Notes on an antibody Fv against a Paenibacillus HNH endonuclease

A glutamate is the most distinctive residue of this site: it puts a negative charge in a loop beside a largely apolar patch of leucines, an alanine and a proline. The target is an HNH endonuclease from Paenibacillus, possibly one domain of it; enzymes of this family cut DNA. Everything said here about structures and binding was computed, not observed in an experiment.

Target sequence: MDPSEDRCECCGRSGVETTIHHLTPKEYGGVKLPTALLCIPCHRHIHHLFTNKQLIDLELTTISALQLNPAMQSFIRWIRKTPPGTIPKSRKSRNVRRRR

Starting binder, heavy then light variable domain: VH: EVQLQESGPSLVKPSQTLSLTCSVTGDSITYRHWSWIRKFPGNKLEYMGYILGERIRSYHPSLKSRISITRDTSKNQYYLQLNSVTTEDTATYYCARSYYGYWGQGTSVTVSS VL: DIVLTQSPATLSVTPGDSVSLSCRASQSVGKYLHWYQQKSHESPRLLIKYASTLVSGIPSRFSGSGSGTDFTLSINSVETEDFGMYFCQQIESMPRTFGGGTKLEIK

Predicted starting complex, target first:
């Protein structure tokens, strides 16, 4: 299979290399629950924004929930301007800096 | 279309256990957060807790000693058990998938001798 | 627990008036605040999520604003079907908590 034809389920860009994201973190039993295919920048950014406990508590365990989250929307708008073959440096959002 | 419906007794005596069922159609209970919420007389809402997957439960701290939320995926149902009820537990009980705004119709429970 | 204080407790208005309902959090909840409407004998209805995102199917006369500790639900030109209870809810911290509600009633 040609990774360059993949589509990121989070940002919607096509022609990106994707990785498997467990929508419910594996440490909370998510290995038996649904996954999503995300481009490397989206997958990395989710883990920069949110701890695993935050993913659970904020109910960020579906793609639609991630896409509606204000911090993720900010990142998605930004990454959609980036060519599919580029893996930019991650950016942290203000959402992560004070979350418990 | 996602629908939730609560069922269970409308009257429970003090010190007994309140047991409610939420029956879900139009979605699988397997992988989303499924919640119980209650509304007291006087319009005060309380988030009681949720269940996610096989092992994840989260309960309001004031209820932790007497609440249990469980599920049966083969019936697509999840359950509330509240032990040792008092008159202060008189409320309308809702099941909800509140992230997307789906709620059951609510079931009124009175705790009275 | 994060306490949400809604004001006023009751707001009496005539249809056509524009109103604002306040929700104040005891500590910052960022944008993690939702607004619900509940009419008599009905279940709560989600109106606004994440402080300002209007839910699909909710009339555009509803809007939300704020972040951190101070939040506002606005209704532009109240209609007769808008009377009922309004609740804010924070989901930033467990336990999730609701405000005490504002009753919107006909004058």
């Amino acid at each position: 299979m040609d990774p360059s034809e993949d589509r990121c389920e989070c940002c919607g860009r096509s022609g990106v290399e994707t990785t498997i994201h467990h929508l419910t973190p594996k440490e909370y039993g998510g290995v038996k629950l649904p996954t999503a295919l995300l481009c490397i920048p989206c997958h990395r950014h989710i883990h920069h924004l949110f701890t695993n406990k935050q993913l659970i508590d904020l109910e960020l365990t579906t793609i639609s929930a991630l896409q509606l989250n204000p911090a993720m929307q900010s990142f998605i708008r930004w990454i959609r301007k980036t060519p599919p073959g580029t893996i930019p440096k991650s950016r942290k959002s203000r959402n992560v800096r004070r979350r418990r | 279309e996602v629908q939730l419906q609560e069922s269970g007794p409308s009257l429970v005596k003090p010190s007994q256990t309140l047991s409610l069922t939420c029956s879900v159609t139009g979605d699988s209970i397997t992988y989303r957060h499924w919640s119980w919420i209650r509304k007291f007389p006087g319009n005060k809402l309380e988030y009681m807790g949720y269940i996610l997957g096989e092992r994840i439960r989260s309960y309001h701290p004031s209820l932790k000693s007497r609440i249990s939320i469980t599920r049966d995926t083969s019936k697509n149902q999840y359950y509330l058990q509240l032990n040792s009820v008092t008159t202060e537990d008189t409320a309308t009980y809702y099941c909800a998938r509140s992230y997307y705004g789906y709620w059951g119709q609510g079931t009124s429970v009175t705790v009275s001798s | 627990d994060i306490v949400l204080t809604q004001s006023p407790a009751t707001l009496s208005v005539t249809p056509g008036d524009s109103v604002s309902l306040s929700c104040r959090a005891s500590q910052s909840v960022g944008k993690y605040l939702h607004w619900y409407q509940q009419k008599s004998h009905e279940s709560p209805r989600l109106l606004i999520k994440y402080a300002s995102t209007l839910v699909s199917g909710i009339p555009s006369r509803f809007s939300g604003s704020g972040s951190g500790t101070d939040f506002t639900l606005s209704i532009n030109s109240v209609e007769t079907e808008d009377f009922g209870m309004y609740f804010c809810q924070q989901i930033e911290s467990m336990p999730r908590t609701f405000g005490g509600g504002t009753k919107l009633e006909i004058k």

Binder residues carry the prefix H: (heavy) or L: (light), and residues without a prefix belong to the target. Numbering runs sequentially along each chain, not by an antibody scheme. The glutamate is Glu59. Around it lie Asp57 and Leu58, a helical stretch with Ser64, Ala65 and Leu68, then Asn69 and Pro70, and, to another side, a loop around Tyr28. In the starting model L:Arg96 formed a salt bridge with Glu59, L:Tyr50 lay against Asn69 and Pro70, and H:His33 sat over Ile56, Glu59 and Thr61.

It was H:tyrosine 50 to threonine, H:tyrosine 99 to isoleucine and L:tyrosine 50 to alanine that were evaluated first, and the resulting binder was predicted to be about as tight as the running best, which stayed unchanged. H:Tyr50 had packed on Ile56, while H:Thr50 only grazed Glu59. H:Ile99 still packed on Glu59, with a backbone hydrogen bond to it, and L:Ala50 kept Pro70 but lost Asn69. H:His33 lost its hydrogen bond to the backbone of Ile56, while L:Ile91 gained packing on Leu58. Gains and losses may have roughly cancelled.

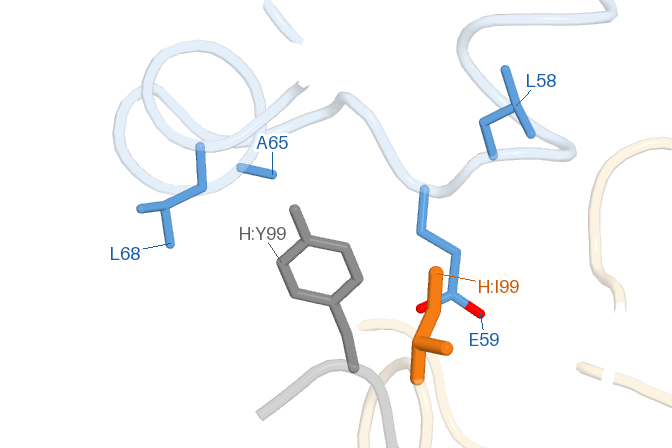
Close-up of H:tyrosine 99 to isoleucine, old side chain gray and new one orange, with target Leu58, Glu59, Ala65 and Leu68 in blue. Dashes in these pictures mark polar contacts in a single prediction; a bond that most other predictions lack is treated as absent in the text.

If the running best was edited by H:leucine 52 to histidine, H:serine 98 to phenylalanine and L:arginine 96 to histidine, it was predicted to bind less strongly, so none was kept. H:Leu52 and H:Ser98 had made only light contacts, but L:Arg96 had held the backbone of Asp57 and the charge of Glu59. None of the three new side chains could be placed reliably. Weakening the positive charge opposite Glu59 probably contributed, though the substitutions were not separated.

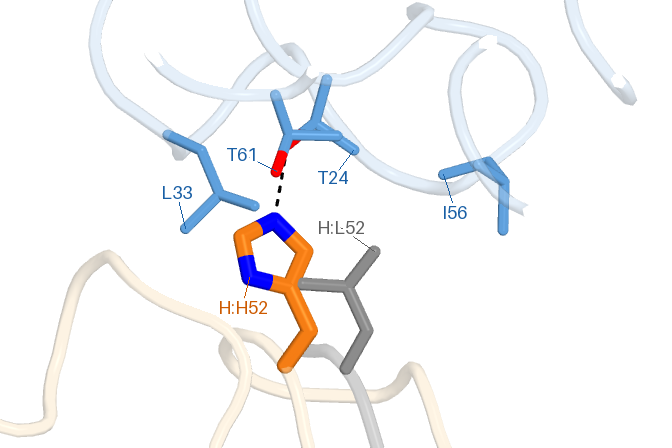
Close-up of H:leucine 52 to histidine, with target Thr24, Leu33, Ile56 and Thr61.

Evaluated next was L:methionine 94 to leucine alone. This binder was predicted to bind about as strongly as the running best, which again stayed in place. Either side chain packed on Asp57, and L:Lys49 gained packing on Leu68. The two residues are similar in size and both apolar, which probably explains the small effect.

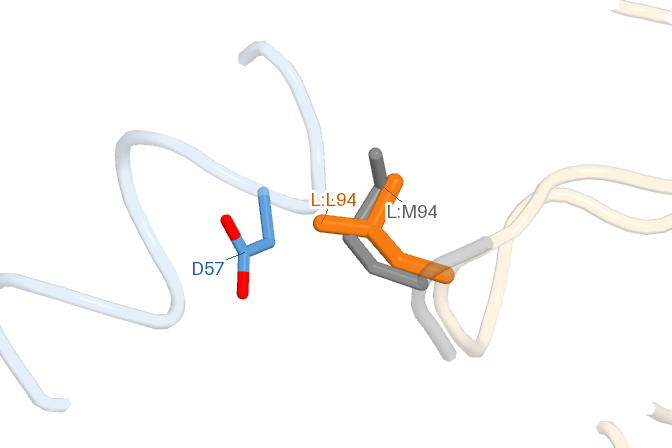
Close-up of L:methionine 94 to leucine, with target Asp57.

The likely effect of L:lysine 31 to leucine was that binding got stronger, and the substitution was carried forward. L:Lys31 had come only marginally near Pro70, whereas L:Leu31 packed against it. An apolar side chain probably suits the proline better than a charged one, and here the change stood alone.

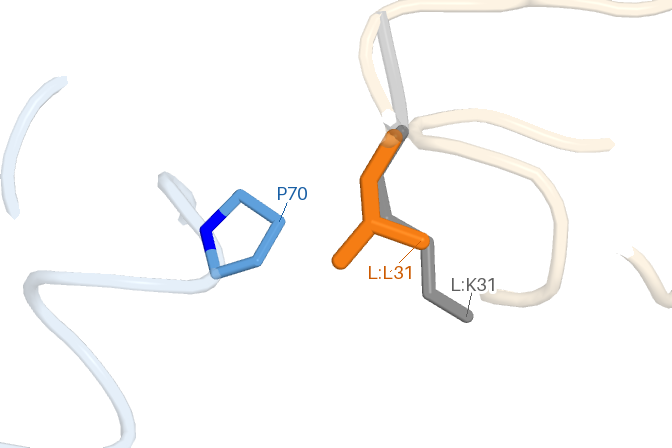
Close-up of L:lysine 31 to leucine, with target Pro70.

It was H:tyrosine 99 to valine, H:tyrosine 100 to phenylalanine and L:lysine 49 to arginine whose consequences were examined next: predicted binding improved, and all three were carried forward. H:Tyr99 had packed on Ala65 and hydrogen-bonded to its backbone; H:Val99 packed on Glu59 instead. H:Tyr100 gave up hydrogen bonds to Ser64 and to the backbone of Ala65, but H:Phe100 packed on Ser64, Ala65 and Leu68. L:Arg49 settled on Leu68, which the lysine had scarcely met. The added apolar contact may have outweighed the lost hydrogen bonds, but no single substitution can be credited.

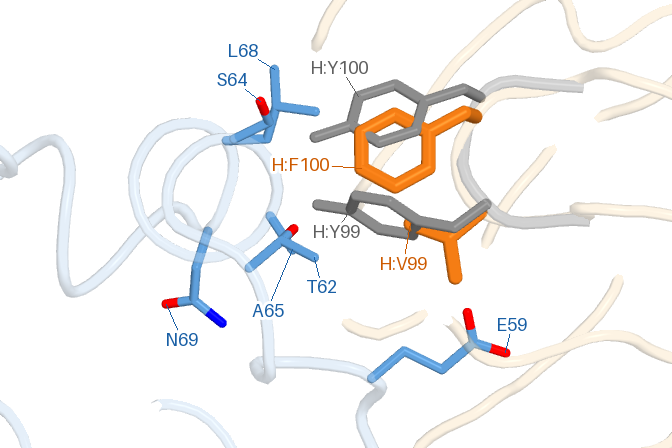
Close-up of H:tyrosine 100 to phenylalanine and H:tyrosine 99 to valine, with target Glu59, Thr62, Ser64, Ala65, Leu68 and Asn69.

Tagged with H:histidine 33 to arginine, L:leucine 31 to methionine and L:arginine 49 to valine, the binder was predicted to bind the target less readily, and the running best was kept. H:Arg33 retained Glu59 and the hydrogen bond to the backbone of Ile56 but lost both its packing and its hydrogen bond at Thr61. L:Met31 still covered Pro70 and L:Val49 still covered Leu68. H:Arg55 gained contacts with Glu27, Tyr28 and Gly29, while L:Met94 came off Asp57. The lost packing on Thr61 may have mattered, but the contacts do not settle it.

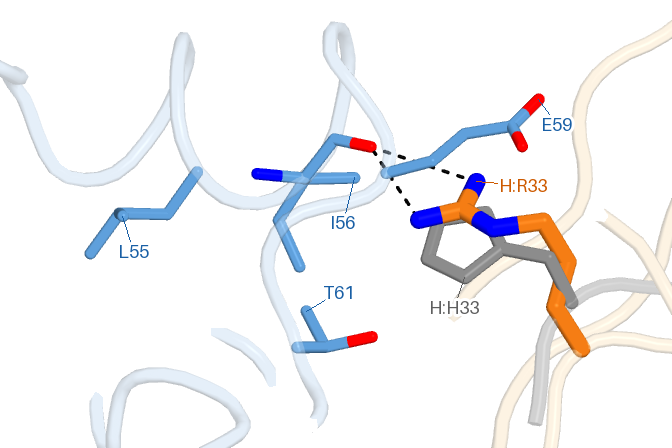
Close-up of H:histidine 33 to arginine, with target Leu55, Ile56, Glu59 and Thr61.

It was H:tyrosine 31 to proline, L:tyrosine 50 to threonine and L:methionine 94 to arginine that were evaluated together, and the result was predicted to be a looser binder than the running best, which stood. H:Pro31 kept the packing on Leu33 and Pro34. L:Thr50 kept Pro70 but lost Leu68 and Asn69. L:Arg94 formed a salt bridge with Asp57 yet sat close to Lys53, a like charge. The smaller residue at L:50 and that repulsion are both plausible causes.

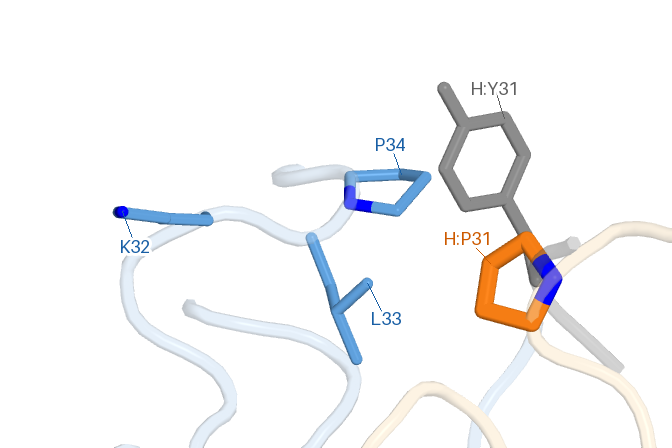
Close-up of H:tyrosine 31 to proline, with target Lys32, Leu33 and Pro34.

If the running best was edited by L:tyrosine 50 to glycine alone, it was predicted to bind far less strongly, and the tyrosine stayed. L:Tyr50 had packed on Leu68, Asn69 and Pro70; the variant had no reliable placement at this position. Glycine has no side chain to cover that patch, which probably accounts for much of the loss.

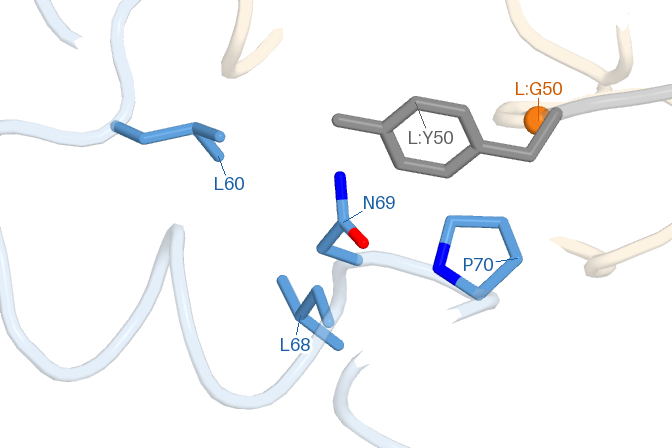
Close-up of L:tyrosine 50 to glycine, with target Leu60, Leu68, Asn69 and Pro70.

Evaluated next were H:phenylalanine 100 to tyrosine, L:tyrosine 32 to proline and L:tyrosine 50 to serine. This binder was predicted to bind far more weakly than the running best, and nothing was carried forward. H:Tyr100 gained hydrogen bonds to Thr62 and to the backbone of Glu59 but lost the packing on Ser64 and Leu68. L:Pro32 kept Leu58 but not the hydrogen bond to Asn69, and L:Ser50 reached only Pro70. The loss of two light-chain tyrosines, with their large aromatic surface, probably weighed heavily, though the shares are unknown.

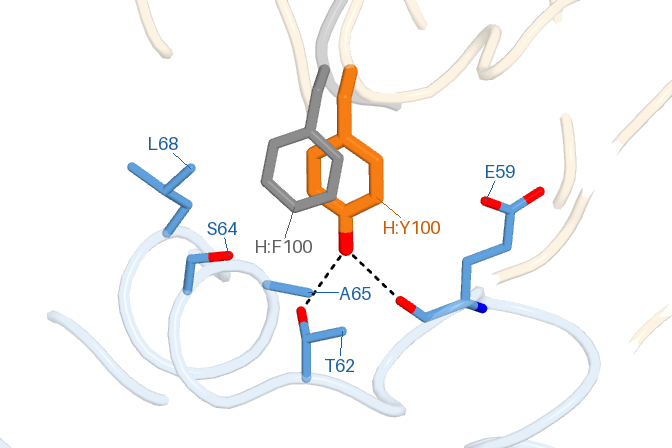
Close-up of H:phenylalanine 100 to tyrosine, with target Glu59, Thr62, Ser64, Ala65 and Leu68.

The likely effect of L:tyrosine 50 to tryptophan was that binding got weaker, so the tyrosine was retained. L:Trp50 kept Leu68, Asn69 and Pro70 and even added Leu60. Elsewhere, L:Tyr32 lost its hydrogen bond to Asn69 and L:Met94 its packing on Asp57, while L:Ile91 gained Leu58. The larger ring system may have disturbed its neighbors more than its extra contact repaid.

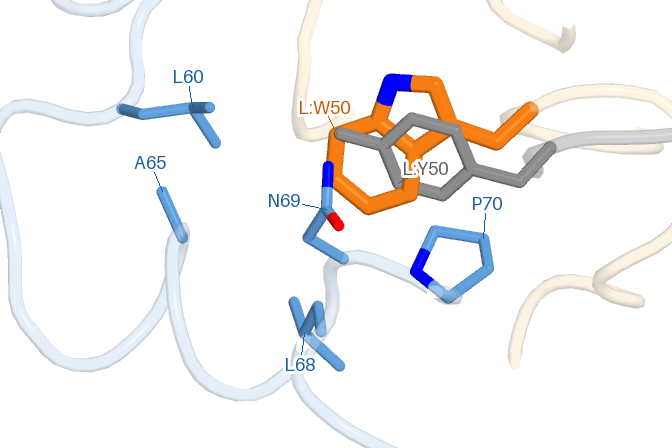
Close-up of L:tyrosine 50 to tryptophan, with target Leu60, Ala65, Leu68, Asn69 and Pro70.

It was H:leucine 52 to valine and L:leucine 31 to glycine whose consequences were examined next: predicted binding worsened, and the running best was unchanged. H:Leu52 had touched Thr24, Ile56 and Thr61 lightly, and H:Val52 held nothing steadily. L:Gly31 lost the packing on Pro70, and H:Arg32 lost Thr62. Missing apolar surface at L:31 is a likely cause, but the pair was not separated.

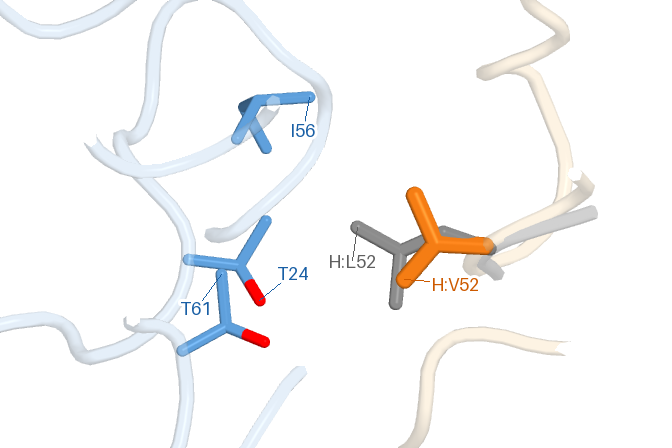
Close-up of H:leucine 52 to valine, with target Thr24, Ile56 and Thr61.

Tagged with H:glycine 53 to asparagine, H:isoleucine 56 to threonine and H:valine 99 to leucine, the binder was predicted to bind the target more readily, and all three were carried forward. H:Gly53 had made no steady contact; H:Asn53 hydrogen-bonded to the backbone of Tyr28. H:Thr56 did the same and still packed on Tyr28, though it left Ile56. H:Leu99 stayed on Glu59, and H:Arg55 gained Gly29. Polar side chains probably suited the exposed backbone groups here, but credit cannot be divided.

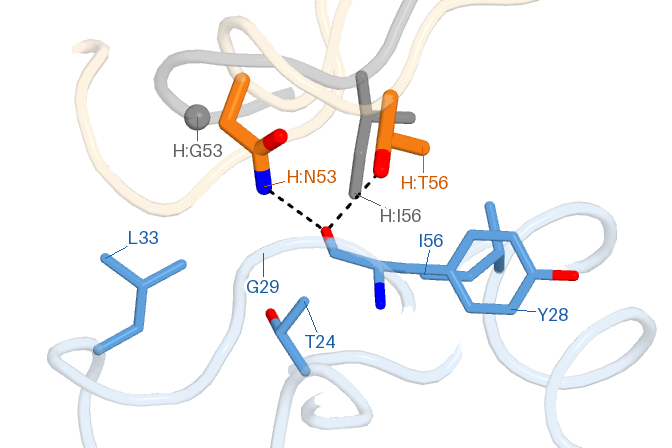
Close-up of H:isoleucine 56 to threonine and H:glycine 53 to asparagine, with target Thr24, Tyr28, Gly29, Leu33 and Ile56.

It was H:histidine 33 to tyrosine that was evaluated alone, and the result was predicted to be a looser binder than the running best, so the histidine stayed. H:His33 had hydrogen-bonded to the backbone of Ile56 and packed on Ile56, Glu59 and Thr61; H:Tyr33 packed only on Glu59. The bulkier tyrosine probably did not fit the same space.

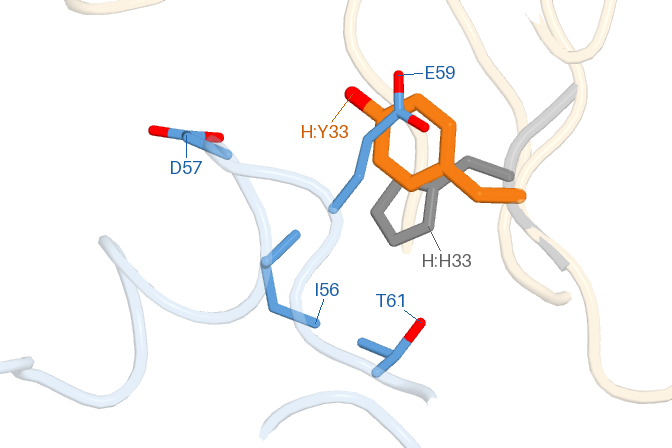
Close-up of H:histidine 33 to tyrosine, with target Ile56, Asp57, Glu59 and Thr61.

If the running best was edited by H:tyrosine 50 to glycine, L:glutamate 92 to aspartate and L:arginine 96 to aspartate, it was predicted to bind far less strongly, and none was kept. H:Tyr50 had packed on Ile56 and hydrogen-bonded to Asp57, and L:Arg96 had paired with Glu59. No new residue could be placed with confidence. A negative charge at L:96 would be expected to repel Glu59, though the other changes may also have cost binding.

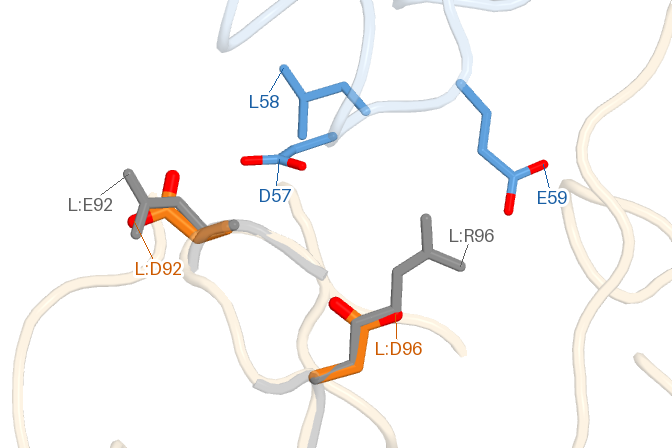
Close-up of L:arginine 96 to aspartate and L:glutamate 92 to aspartate, the variant laid onto the earlier design's pose, with target Asp57, Leu58 and Glu59.

Evaluated next were H:threonine 56 to phenylalanine and H:leucine 99 to tyrosine. This binder was predicted to bind more weakly than the running best, which was kept. H:Phe56 packed on Glu27 and Tyr28 but lost the hydrogen bond to the backbone of Tyr28, which an apolar ring cannot replace. H:Tyr99 moved from Glu59 to Ala65, and H:Arg55 lost Gly29. Either substitution could have been responsible.

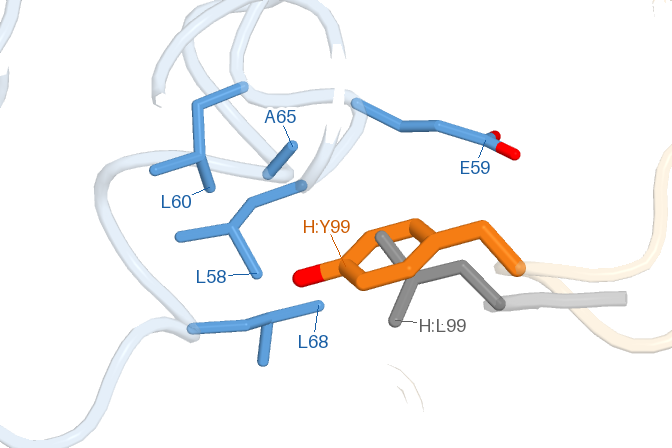
Close-up of H:leucine 99 to tyrosine, with target Leu58, Glu59, Leu60, Ala65 and Leu68.

The likely effect of H:arginine 55 to asparagine with H:phenylalanine 100 to leucine was that binding got neither clearly stronger nor weaker, and the running best stayed. H:Asn55 still packed on Gly29. H:Leu100 lost Ser64 and Ala65 and came only slightly near Leu68. The contacts do not explain why that loss had no visible cost.

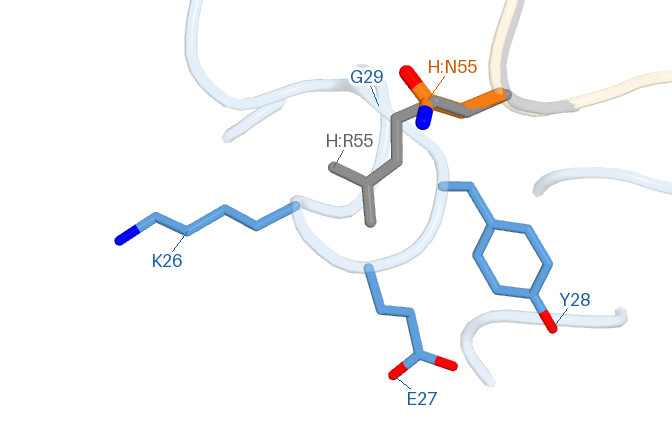
Close-up of H:arginine 55 to asparagine, with target Lys26, Glu27, Tyr28 and Gly29.

It was H:leucine 99 to arginine, L:methionine 94 to tyrosine and L:arginine 96 to histidine whose consequences were examined next: predicted binding worsened greatly, and nothing was carried forward. H:Arg99 made a backbone hydrogen bond to Glu59, another through its side chain to the backbone of Ser64, and packed on Ala65. L:Tyr94 hardly met Asp57. L:His96 kept its hydrogen bond to the backbone of Asp57 but lost the packing and salt bridge at Glu59. That lost charge pairing is a probable contributor, not an isolated one.

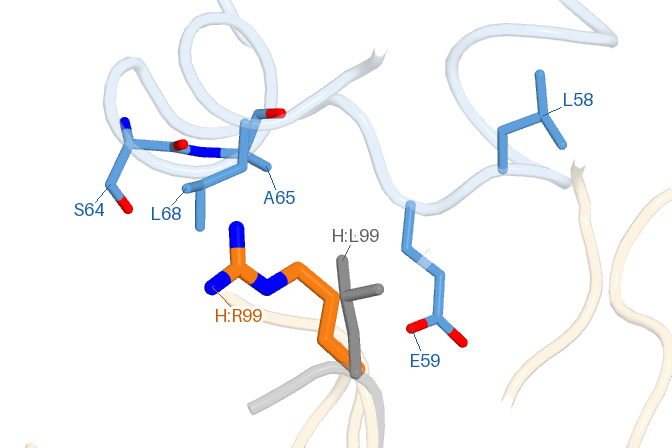
Close-up of H:leucine 99 to arginine, with target Leu58, Glu59, Ser64, Ala65 and Leu68.

Tagged with L:methionine 94 to leucine and L:arginine 96 to lysine, the binder was predicted to bind the target more readily, and both were carried forward. L:Leu94 packed on Asp57 as the methionine had. L:Lys96 kept the salt bridge with Glu59 and the hydrogen bond to the backbone of Asp57, giving up only the packing on Glu59. The leucine had made little difference alone in an earlier background, which hints at the lysine, but the contacts do not show why it should be better.

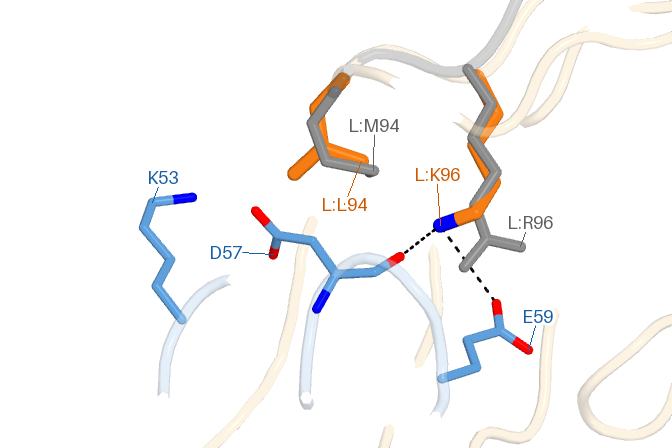
Close-up of L:arginine 96 to lysine and L:methionine 94 to leucine, with target Lys53, Asp57 and Glu59.

That last variant was the overall best, and it was predicted to bind far more strongly than the starting binder. It carried H:Asn53, H:Thr56, H:Leu99, H:Phe100, L:Leu31, L:Arg49, L:Leu94 and L:Lys96.

Final binder, heavy then light variable domain: VH: EVQLQESGPSLVKPSQTLSLTCSVTGDSITYRHWSWIRKFPGNKLEYMGYILNERTRSYHPSLKSRISITRDTSKNQYYLQLNSVTTEDTATYYCARSLFGYWGQGTSVTVSS VL: DIVLTQSPATLSVTPGDSVSLSCRASQSVGLYLHWYQQKSHESPRLLIRYASTLVSGIPSRFSGSGSGTDFTLSINSVETEDFGMYFCQQIESLPKTFGGGTKLEIK

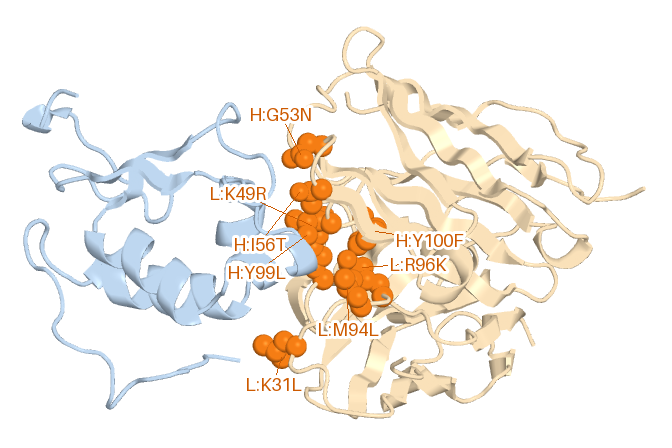
The whole final complex, target pale blue and binder pale orange, with the side chains that differ from the start as orange spheres.

Taken together, the predictions favored a binder that answers Glu59 with a positive charge at L:96. Lysine and arginine both paired with it, while histidine and aspartate appeared there only in weaker variants, always alongside other changes. At L:50 they favored tyrosine over Leu68, Asn69 and Pro70: glycine and tryptophan were each worse alone, and serine and threonine occurred in weaker combinations, although alanine was tolerated in one early combination. L:31 wanted an apolar side chain against Pro70, with leucine the best supported, and L:94 accepted leucine or methionine on Asp57. L:Tyr32, which held Leu58 and Asn69, was best left alone, since its one replacement, proline, came in a much weaker combination.

On the heavy chain, the predictions favored histidine at H:33, where tyrosine alone was worse and arginine fell in a weaker set. Small polar residues at H:53 and H:56 suited the backbone of Tyr28, while phenylalanine at H:56 appeared in a weaker pair. At H:99, valine and then leucine came in with improved sets, whereas returning to tyrosine or adding arginine accompanied losses. Phenylalanine at H:100 also arrived with an improvement, but leucine there cost nothing visible in combination, so its need is less certain. The main things to avoid were a negative charge facing Glu59, lost side-chain bulk at L:50, and the assumption that more contacts mean tighter binding: the tryptophan at L:50 gained one and was still predicted to be worse.